Designing an antibody Fv against shikimate kinase

The target is shikimate kinase, an enzyme of the pathway leading to aromatic amino acids. Its binding site here combines helical surface with neighbouring loops.

Target sequence: MDLVVVNFMEDNQAGVSRLISEFLHRPVTDLNQEIVNLSGQTMDELTMSRGEENLRQIEHDVFGAKLAERNVVLTAPSHVLTRYENLKMLQETGAFVVVLKDQKNADKTFEAMLEQNFGHDRMIDAAELSTKEAARRVAACWSTQKAA

Starting Fv: VH: EVQLQESGPSLVKPSQTLSLTCSVTGDSITNGWWSWIRKFPGNKLEYMGYIHSSGSTYYHPSLKSRISITRDTSKNQHYLQLSSVTTEDTATYYCANGPGSYWGEGTLVTVSA VL: DIVLTQSPATLSVTPGDSVSLSCRASQSVDELFHWYQQKSHESPRLLIKYADERASGIPSRFSGSGSGTDFTLSINSVETEDFGMYFCQQSLQPPFTFGGGTKLEIK

Backbone model:
């Protein structure tokens, strides 16, 4: 079963990814870092060279490729799920999804849609959590998933 | 009670390959990740790389062309190989678990003609 | 590479003094920041993990604080066994890096 962490917080993505990897004792793929690794360009360079629309397509392709691998842990920024095809892929693959919410800048309609699709118990309010607290909540959520 | 122990030669000639073994007891190397760190004369520490329980590796970019970290899960050992050594590779070499909560005793390796 | 700058390079104290060691990162390392002690002829020993969590078996006189770029290791009432080298380390961004060390020595 894949674990997919959808992160609304902008400034802690690298820290969250690293800490989840350490707490779960498993490699974690950060979607943006994977795109950088595969392309040899930074996200800013890709935006300038390819344009935003092509970048969203690259995100979709890499997201799908990683989901096709079994037993991955993947972290992604929340905007990835604003693309309907990506949301459908999560639903169809049966990935375990956890959402790190940011109350300060969160789109409440989008958050409500995610809660409806994945359940209240998969939504973590991370606005006042430190990076390690957020990662620990994700690890705890994952550890209880077999009760279902 | 986790214990790590480095073993291998203490003297290596320039251009040869440095090979070290880390033997782990009290935990399985199929969990987490396992690291090599070295300390140069003058107290400078360098994180060389690790092998993850998945088999994936990470190497310091300056060493990437010369370093290999491998494992044998049946022996509960992991290994460091550093090719084409120079006198600048003279250091005390440590193995450690991923979090750095357990370290081996360290082994001094001198690279000298 | 993220450069960790430790200060002071040497700190001379009398047992019983309380001290603070500083480490600054060239860019944010969030909470992925650790402190190690290394005494002469010993391996490094993890003191503080994730900025402020004492490692197992570490006395409560050791404490860590900070996040982002500025970190402090505090030793409340230094004991004779505490003299040695102290290193900071970041594990946010490869290559993972160490500071140059602070030597804690008897006055």
């Amino acid at each position: 079963m894949d674990l997919v962490v959808v992160n609304f917080m902008e400034d802690n993505q690298a820290g969250v990814s690293r800490l989840i990897s350490e707490f779960l004792h498993r490699p974690v793929t950060d979607l943006n870092q994977e795109i950088v690794n595969l392309s040899g360009q930074t996200m800013d360079e890709l935006t300038m060279s390819r344009g935003e629309e092509n970048l969203r397509q690259i995100e979709h392709d890499v997201f799908g490729a990683k989901l096709a691998e079994r037993n991955v842990v993947l972290t992604a920024p929340s905007h990835v799920l604003t693309r309907y095809e990506n949301l459908k892929m999560l639903q169809e693959t049966g990935a375990f999804v956890v959402v790190l919410k940011d109350q300060k800048n969160a789109d409440k309609t989008f958050e409500a849609m995610l809660e409806q699709n994945f359940g209240h118990d998969r939504m973590i309010d991370a606005a006042e959590l430190s990076t390690k607290e957020a990662a620990r909540r994700v690890a705890a959520c994952w550890s209880t998933q077999k009760a279902a | 009670e986790v214990q790590l122990q480095e073993s291998g030669p203490s003297l290596v000639k320039p251009s040869q390959t440095l090979s070290l073994t880390c033997s782990v007891t009290g935990d399985s190397i199929t969990n987490g990740w396992w690291s090599w760190i070295r300390k140069f004369p003058g107290n400078k520490l360098e994180y060389m790389g690790y092998i993850h329980s998945s088999g994936s590796t990470y190497y310091h970019p300056s060493l990437k062309s010369r370093i290999s970290i491998t494992r044998d899960t049946s022996k509960n050992q992991h290994y460091l190989q550093l090719s084409s050594v120079t006198t600048e590779d003279t250091a005390t070499y440590y193995c450690a678990n991923g979090p750095g909560s357990y370290w081996g005793e360290g082994t001094l390796v001198t690279v000298s003609a | 590479d993220i450069v960790l700058t430790q200060s002071p390079a040497t700190l001379s104290v009398t047992p019983g003094d309380s001290v603070s060691l500083s480490c600054r990162a060239s860019q944010s390392v969030d909470e992925l920041f650790h402190w190690y002690q290394q005494k002469s002829h010993e391996s490094p020993r993890l003191l503080i993990k994730y900025a402020d969590e004492r490692a197992s078996g570490i006395p409560s006189r050791f404490s860590g604080s900070g996040s982002g770029t500025d970190f402090t290791l505090s030793i409340n009432s230094v004991e004779t066994e505490d003299f040695g080298m102290y290193f900071c380390q970041q594990s946010l961004q490869p290559p993972f890096t160490f500071g140059g060390g602070t030597k804690l020595e008897i006055k």

All structures and outcomes here are computed predictions, not experimental measurements. Numbering runs sequentially along each chain. Each mutant is compared with the parent sequence, the best design so far, and its replacements carry forward only where stated.

True or false: light-chain p.Leu32Ile would outperform the parent sequence? False, it is predicted to do far worse. In CDR-L1, the leucine rests against target Gly15, Arg18 and Leu19, whereas the mutant cannot be placed with confidence. Isoleucine branches nearer the backbone and may fit this helix poorly.

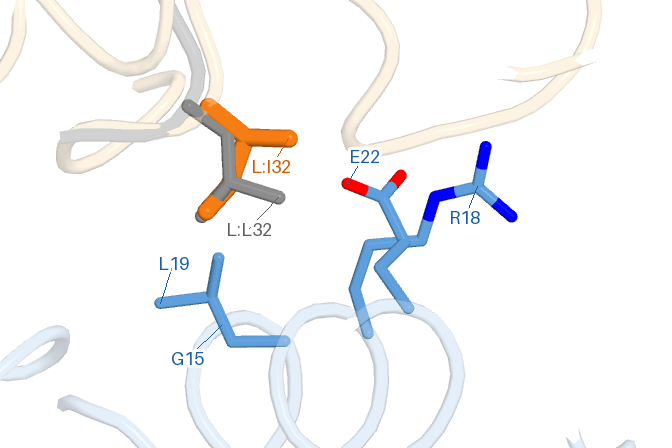
Light-chain p.Leu32Ile near target Gly15, Arg18 and Leu19, with the old side chain gray, the new one orange and target residues blue. In every panel, a dashed line is a polar contact in that particular model; the text counts only contacts that most of the models share.

Does light-chain p.Glu31Tyr hurt binding? No, predicted binding is essentially unchanged. The CDR-L1 glutamate hydrogen-bonds to the backbone of target Thr131 and Lys132. Tyrosine loses those bonds but lies against target Ser130 and Lys132, which may compensate.

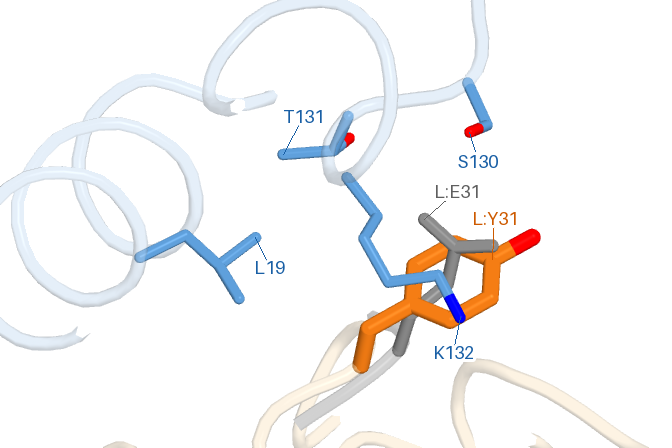
Light-chain p.Glu31Tyr beside target Ser130, Thr131 and Lys132.

Is light-chain p.Glu53Asp an improvement? No, it is a large predicted step backward. This CDR-L2 glutamate forms salt bridges with target Lys132 and Arg136, and the mutant has no reliable pose. Aspartate keeps the charge but is one carbon shorter, so reach probably matters.

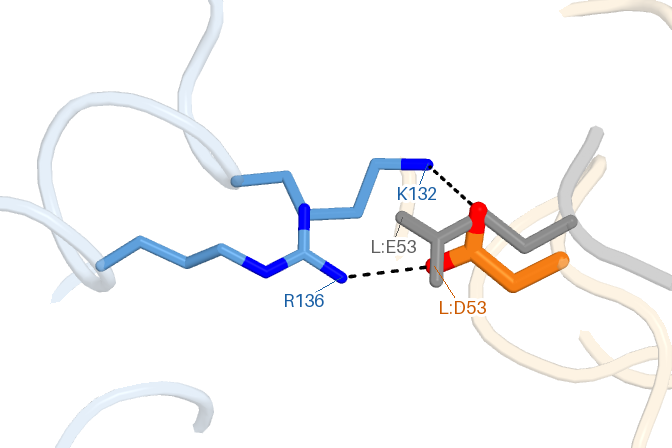
Light-chain p.Glu53Asp beside target Lys132 and Arg136.

Is heavy-chain p.Trp33Arg likely to make the binder stickier? Yes, it is predicted to be stickier, and it joins the parent sequence. In CDR-H1, tryptophan leans on target Ser21 and Glu22. Arginine makes a salt bridge with that glutamate, while heavy-chain Gly32 and Ser53 gain hydrogen bonds to the backbone of target His25. These gains seem to outweigh the like charge of nearby target Arg18 and a lost bond from light-chain Tyr50 to target Glu22.

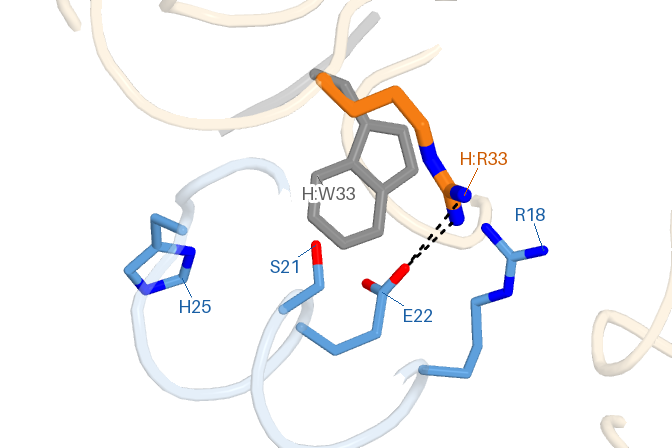
Heavy-chain p.Trp33Arg among target Arg18, Ser21, Glu22 and His25.

True or false: heavy-chain p.His52Asp would outperform the parent sequence? False, the two are predicted to tie. The CDR-H2 histidine touches target Arg26 and Pro27, and aspartate only the proline, so the ring appears dispensable.

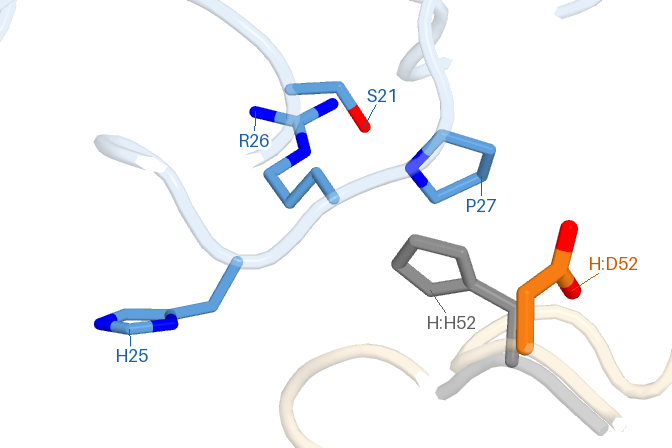
Heavy-chain p.His52Asp beside target Arg26 and Pro27.

Do heavy-chain p.His52Tyr and p.Ser56Trp with light-chain p.Phe96Trp hurt binding? Yes, predicted binding suffers. The tyrosine hydrogen-bonds to target Ser21 and heavy-chain Trp56 covers target Pro27, but light-chain position 96, in CDR-L3, loses its packing against target Arg18. Hydrogen bonds to the backbone of target His25 also disappear. No single replacement can be blamed.

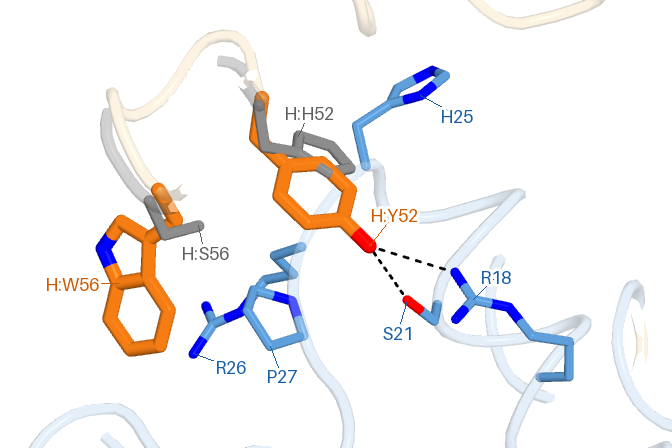
Heavy-chain p.His52Tyr and p.Ser56Trp near target Ser21 and Pro27, with the old binder overlaid on the new pose.

Is light-chain p.Ser91Arg an improvement? No, it is a predicted step backward. The CDR-L3 serine only grazes target Arg18. Arginine adds a salt bridge to target Glu22, but heavy-chain Ser53 loses its bond to target His25. With heavy-chain Arg33 already pairing with that glutamate, another positive charge may be unwelcome.

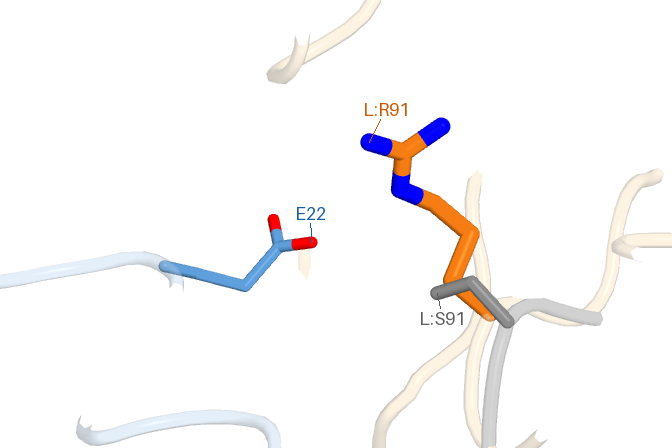
Light-chain p.Ser91Arg beside target Glu22.

Are heavy-chain p.Arg33Gln and p.Tyr50Glu with light-chain p.Leu92Asn likely to make the binder stickier? No, it is predicted to be far less sticky, and no trustworthy pose emerges. The mutant removes the charge pairing with target Glu22, a CDR-H2 tyrosine skimming target Arg18 and a CDR-L3 leucine against target Ala14. Their effects cannot be separated.

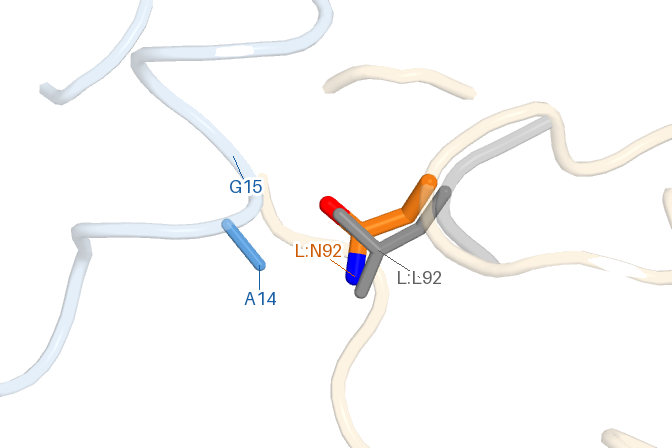
Light-chain p.Leu92Asn beside target Ala14 and Gly15.

True or false: heavy-chain p.Gly32Leu and p.His52Leu with light-chain p.Glu31Lys would outperform the parent sequence? False, predicted binding is far worse, with no dependable pose. The original heavy-chain residues meet the target loop from His25 to Pro27, and the glutamate meets target Lys132. Crowding at the loop or repulsion between lysines could be responsible.

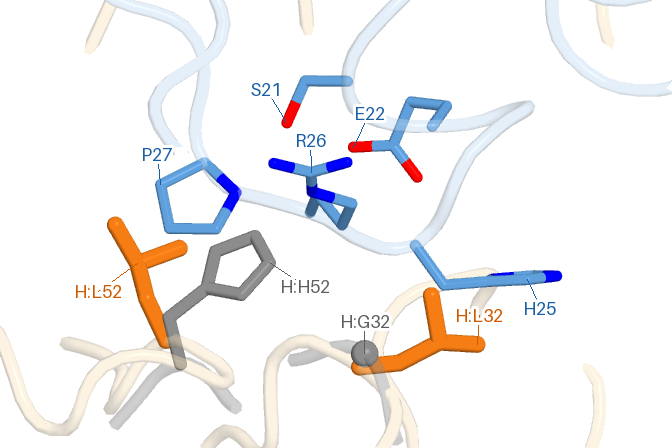
Heavy-chain p.Gly32Leu and p.His52Leu overlaid on the earlier pose, near target His25, Arg26 and Pro27.

Does light-chain p.Glu53Gln hurt binding? Yes, predicted binding falls sharply, and the pose is uncertain. Glutamine has the length of glutamate but cannot form salt bridges with target Lys132 and Arg136. Together with the aspartate mutant, this suggests that both charge and reach are needed.

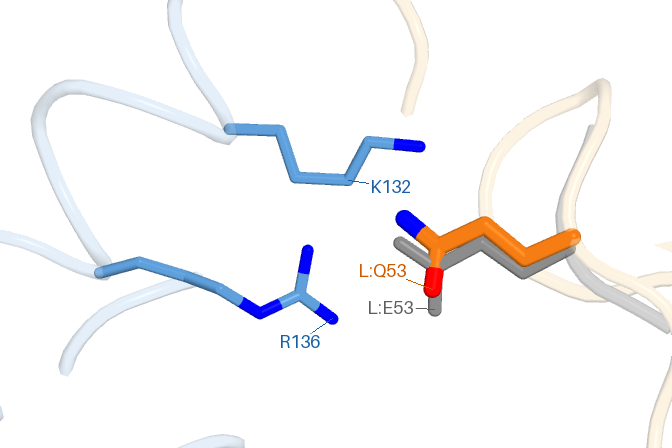
Light-chain p.Glu53Gln overlaid on the earlier pose, beside target Lys132 and Arg136.

Is heavy-chain p.Ser54Asp an improvement? Yes, it is a predicted improvement and carries forward. Both CDR-H2 residues sit against target Pro27, so the contacts do not explain the gain.

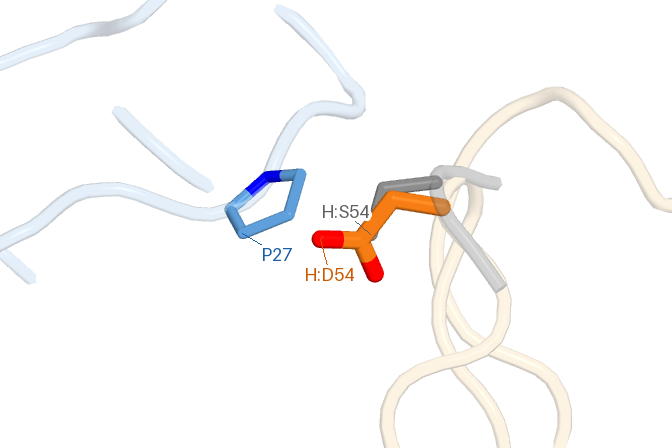
Heavy-chain p.Ser54Asp beside target Pro27.

Are heavy-chain p.Arg33Gly and light-chain p.Ser91Ile and p.Phe96Asn likely to make the binder stickier? No, it is expected to be less sticky. Both new light-chain residues hydrogen-bond to target Arg18, but the aromatic packing there and the salt bridge to target Glu22 are gone. The new bonds apparently fail to repay the combined losses.

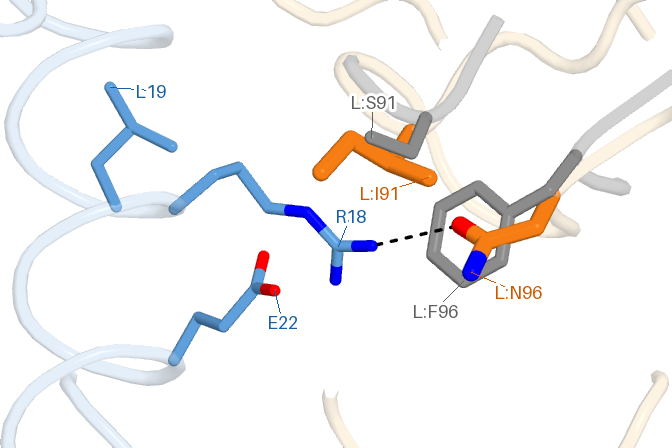
Light-chain p.Ser91Ile and p.Phe96Asn near target Arg18, Leu19 and Glu22.

True or false: heavy-chain p.Gly32Asn, p.His52Asp and p.Ser101Glu would outperform the parent sequence? True, they are predicted to, and all three carry forward. Asparagine lies against target His25, where glycine made a backbone hydrogen bond, and aspartate spans target His25 to Pro27. Heavy-chain Asn31 gains a bond to that histidine, and heavy-chain Arg33 trades its salt bridge for hydrogen bonds to target Ser21, formerly a partner of heavy-chain His52. Position 101, in CDR-H3, makes no lasting contact either way. This mutant alone cannot apportion credit.

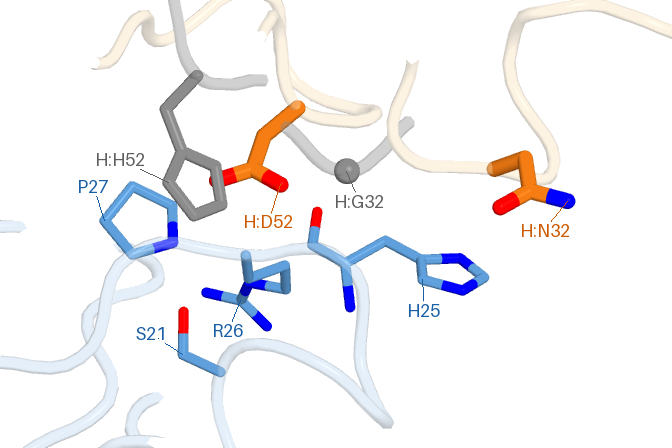
Heavy-chain p.Gly32Asn and p.His52Asp near target Ser21, His25, Arg26 and Pro27.

Do heavy-chain p.Asn32Arg and p.Pro99Ile with light-chain p.Tyr50Arg hurt binding? Yes, the predicted damage is large. The CDR-L2 tyrosine nestles among target Leu19, Glu22, Phe23 and Lys132. In the mutant the pose shifts: light-chain Arg50 meets target Ser39, Gln41 and Leu46, the CDR-H3 isoleucine meets target Gly40, and heavy-chain position 32 leaves target His25. Losing the tyrosine is a plausible but unisolated cause.

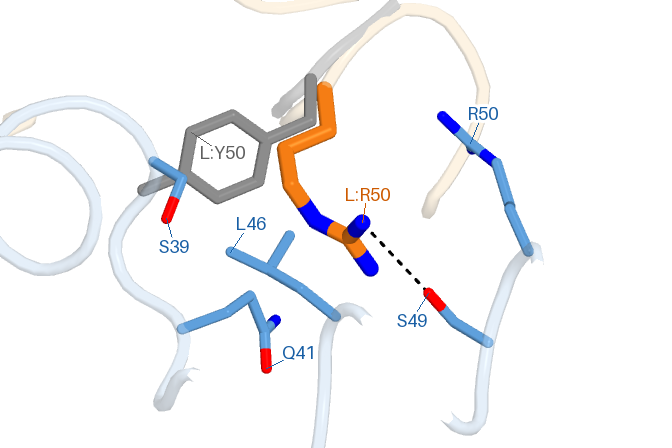
Light-chain p.Tyr50Arg near target Ser39, Gln41 and Leu46, with the old binder overlaid on the new pose.

Are heavy-chain p.Asp52Tyr and p.Asp54Trp with light-chain p.Pro94Trp an improvement? No, they are a large predicted step backward. Both heavy-chain aromatics touch target Arg26 and Pro27, but heavy-chain Asn31 and Asn32 lose contacts with target His25. In CDR-L3, tryptophan fails to keep the proline's contact with target Arg18. Added bulk or lost negative charge may contribute.

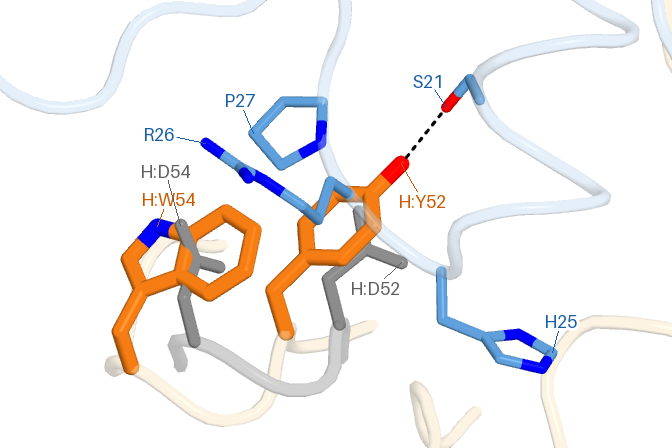
Heavy-chain p.Asp52Tyr and p.Asp54Trp near target His25, Arg26 and Pro27.

Is heavy-chain p.Asn32Gly likely to make the binder stickier? No, it is predicted to be less sticky. Glycine regains its backbone bond to target His25, but heavy-chain Asn31 and Arg33 lose contacts there, even as the salt bridge to target Glu22 returns. This reversal isolates the asparagine as useful, perhaps because it arranges its neighbours around the histidine.

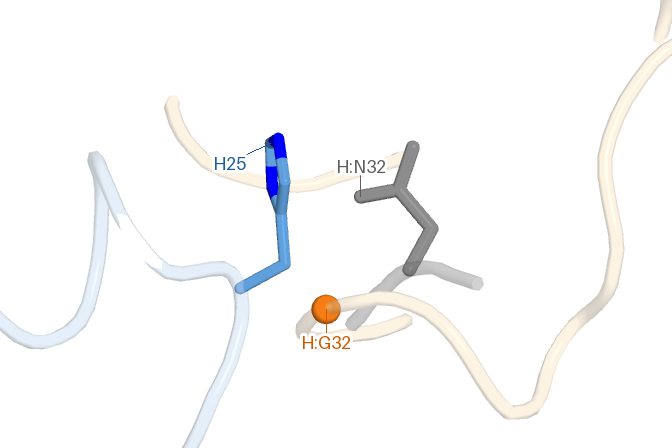
Heavy-chain p.Asn32Gly beside target His25, with the old binder overlaid on the new pose.

True or false: light-chain p.Ser91Asn would outperform the parent sequence? False, the prediction is a tie. Asparagine hydrogen-bonds to target Glu22, which serine only brushes, but light-chain Leu92 and Pro94 lose contacts with target Arg18, possibly cancelling the gain.

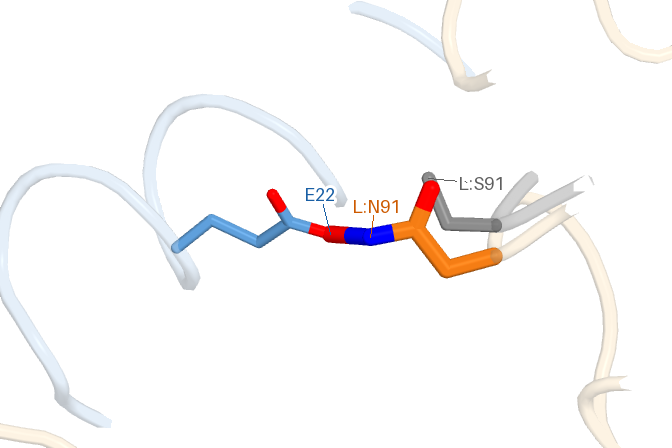
Light-chain p.Ser91Asn beside target Glu22.

The best design overall carries heavy-chain p.Gly32Asn, p.Trp33Arg, p.His52Asp, p.Ser54Asp and p.Ser101Glu, with the light chain unchanged. It is predicted to bind far better than the start, through a confidently modelled interface.

Final Fv: VH: EVQLQESGPSLVKPSQTLSLTCSVTGDSITNNRWSWIRKFPGNKLEYMGYIDSDGSTYYHPSLKSRISITRDTSKNQHYLQLSSVTTEDTATYYCANGPGEYWGEGTLVTVSA VL: DIVLTQSPATLSVTPGDSVSLSCRASQSVDELFHWYQQKSHESPRLLIKYADERASGIPSRFSGSGSGTDFTLSINSVETEDFGMYFCQQSLQPPFTFGGGTKLEIK

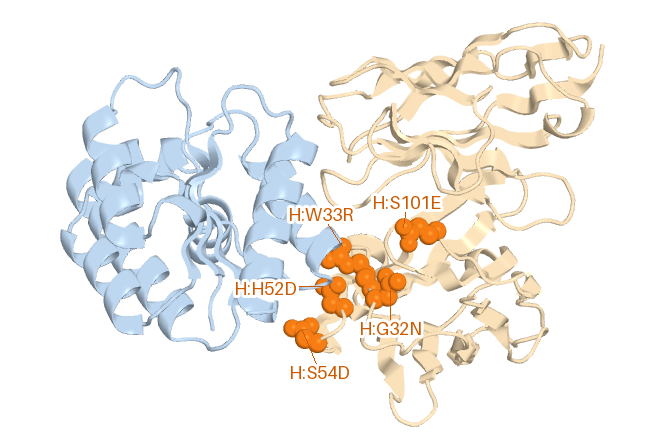
The final complex, with the target pale blue, the binder pale orange and side chains that differ from the start as orange spheres.

Against this target, the predictions favor light-chain acids facing target Lys132 and Arg136, above all Glu53 with its full length and charge. They favor light-chain Leu32 against the helix bearing target Arg18 and Leu19. Light-chain Tyr50, Pro94 and Phe96 also supply packing there, although they are replaced only in combinations.

On the heavy chain, the predictions favor polar and charged residues along target Ser21 to Pro27: asparagine at 32, arginine at 33 and aspartate at 54, with aspartate tolerated at 52. They disfavor shortening or neutralizing light-chain Glu53, isoleucine at light-chain 32, arginine at light-chain 91, and combinations that load CDR-H2 with large aromatics.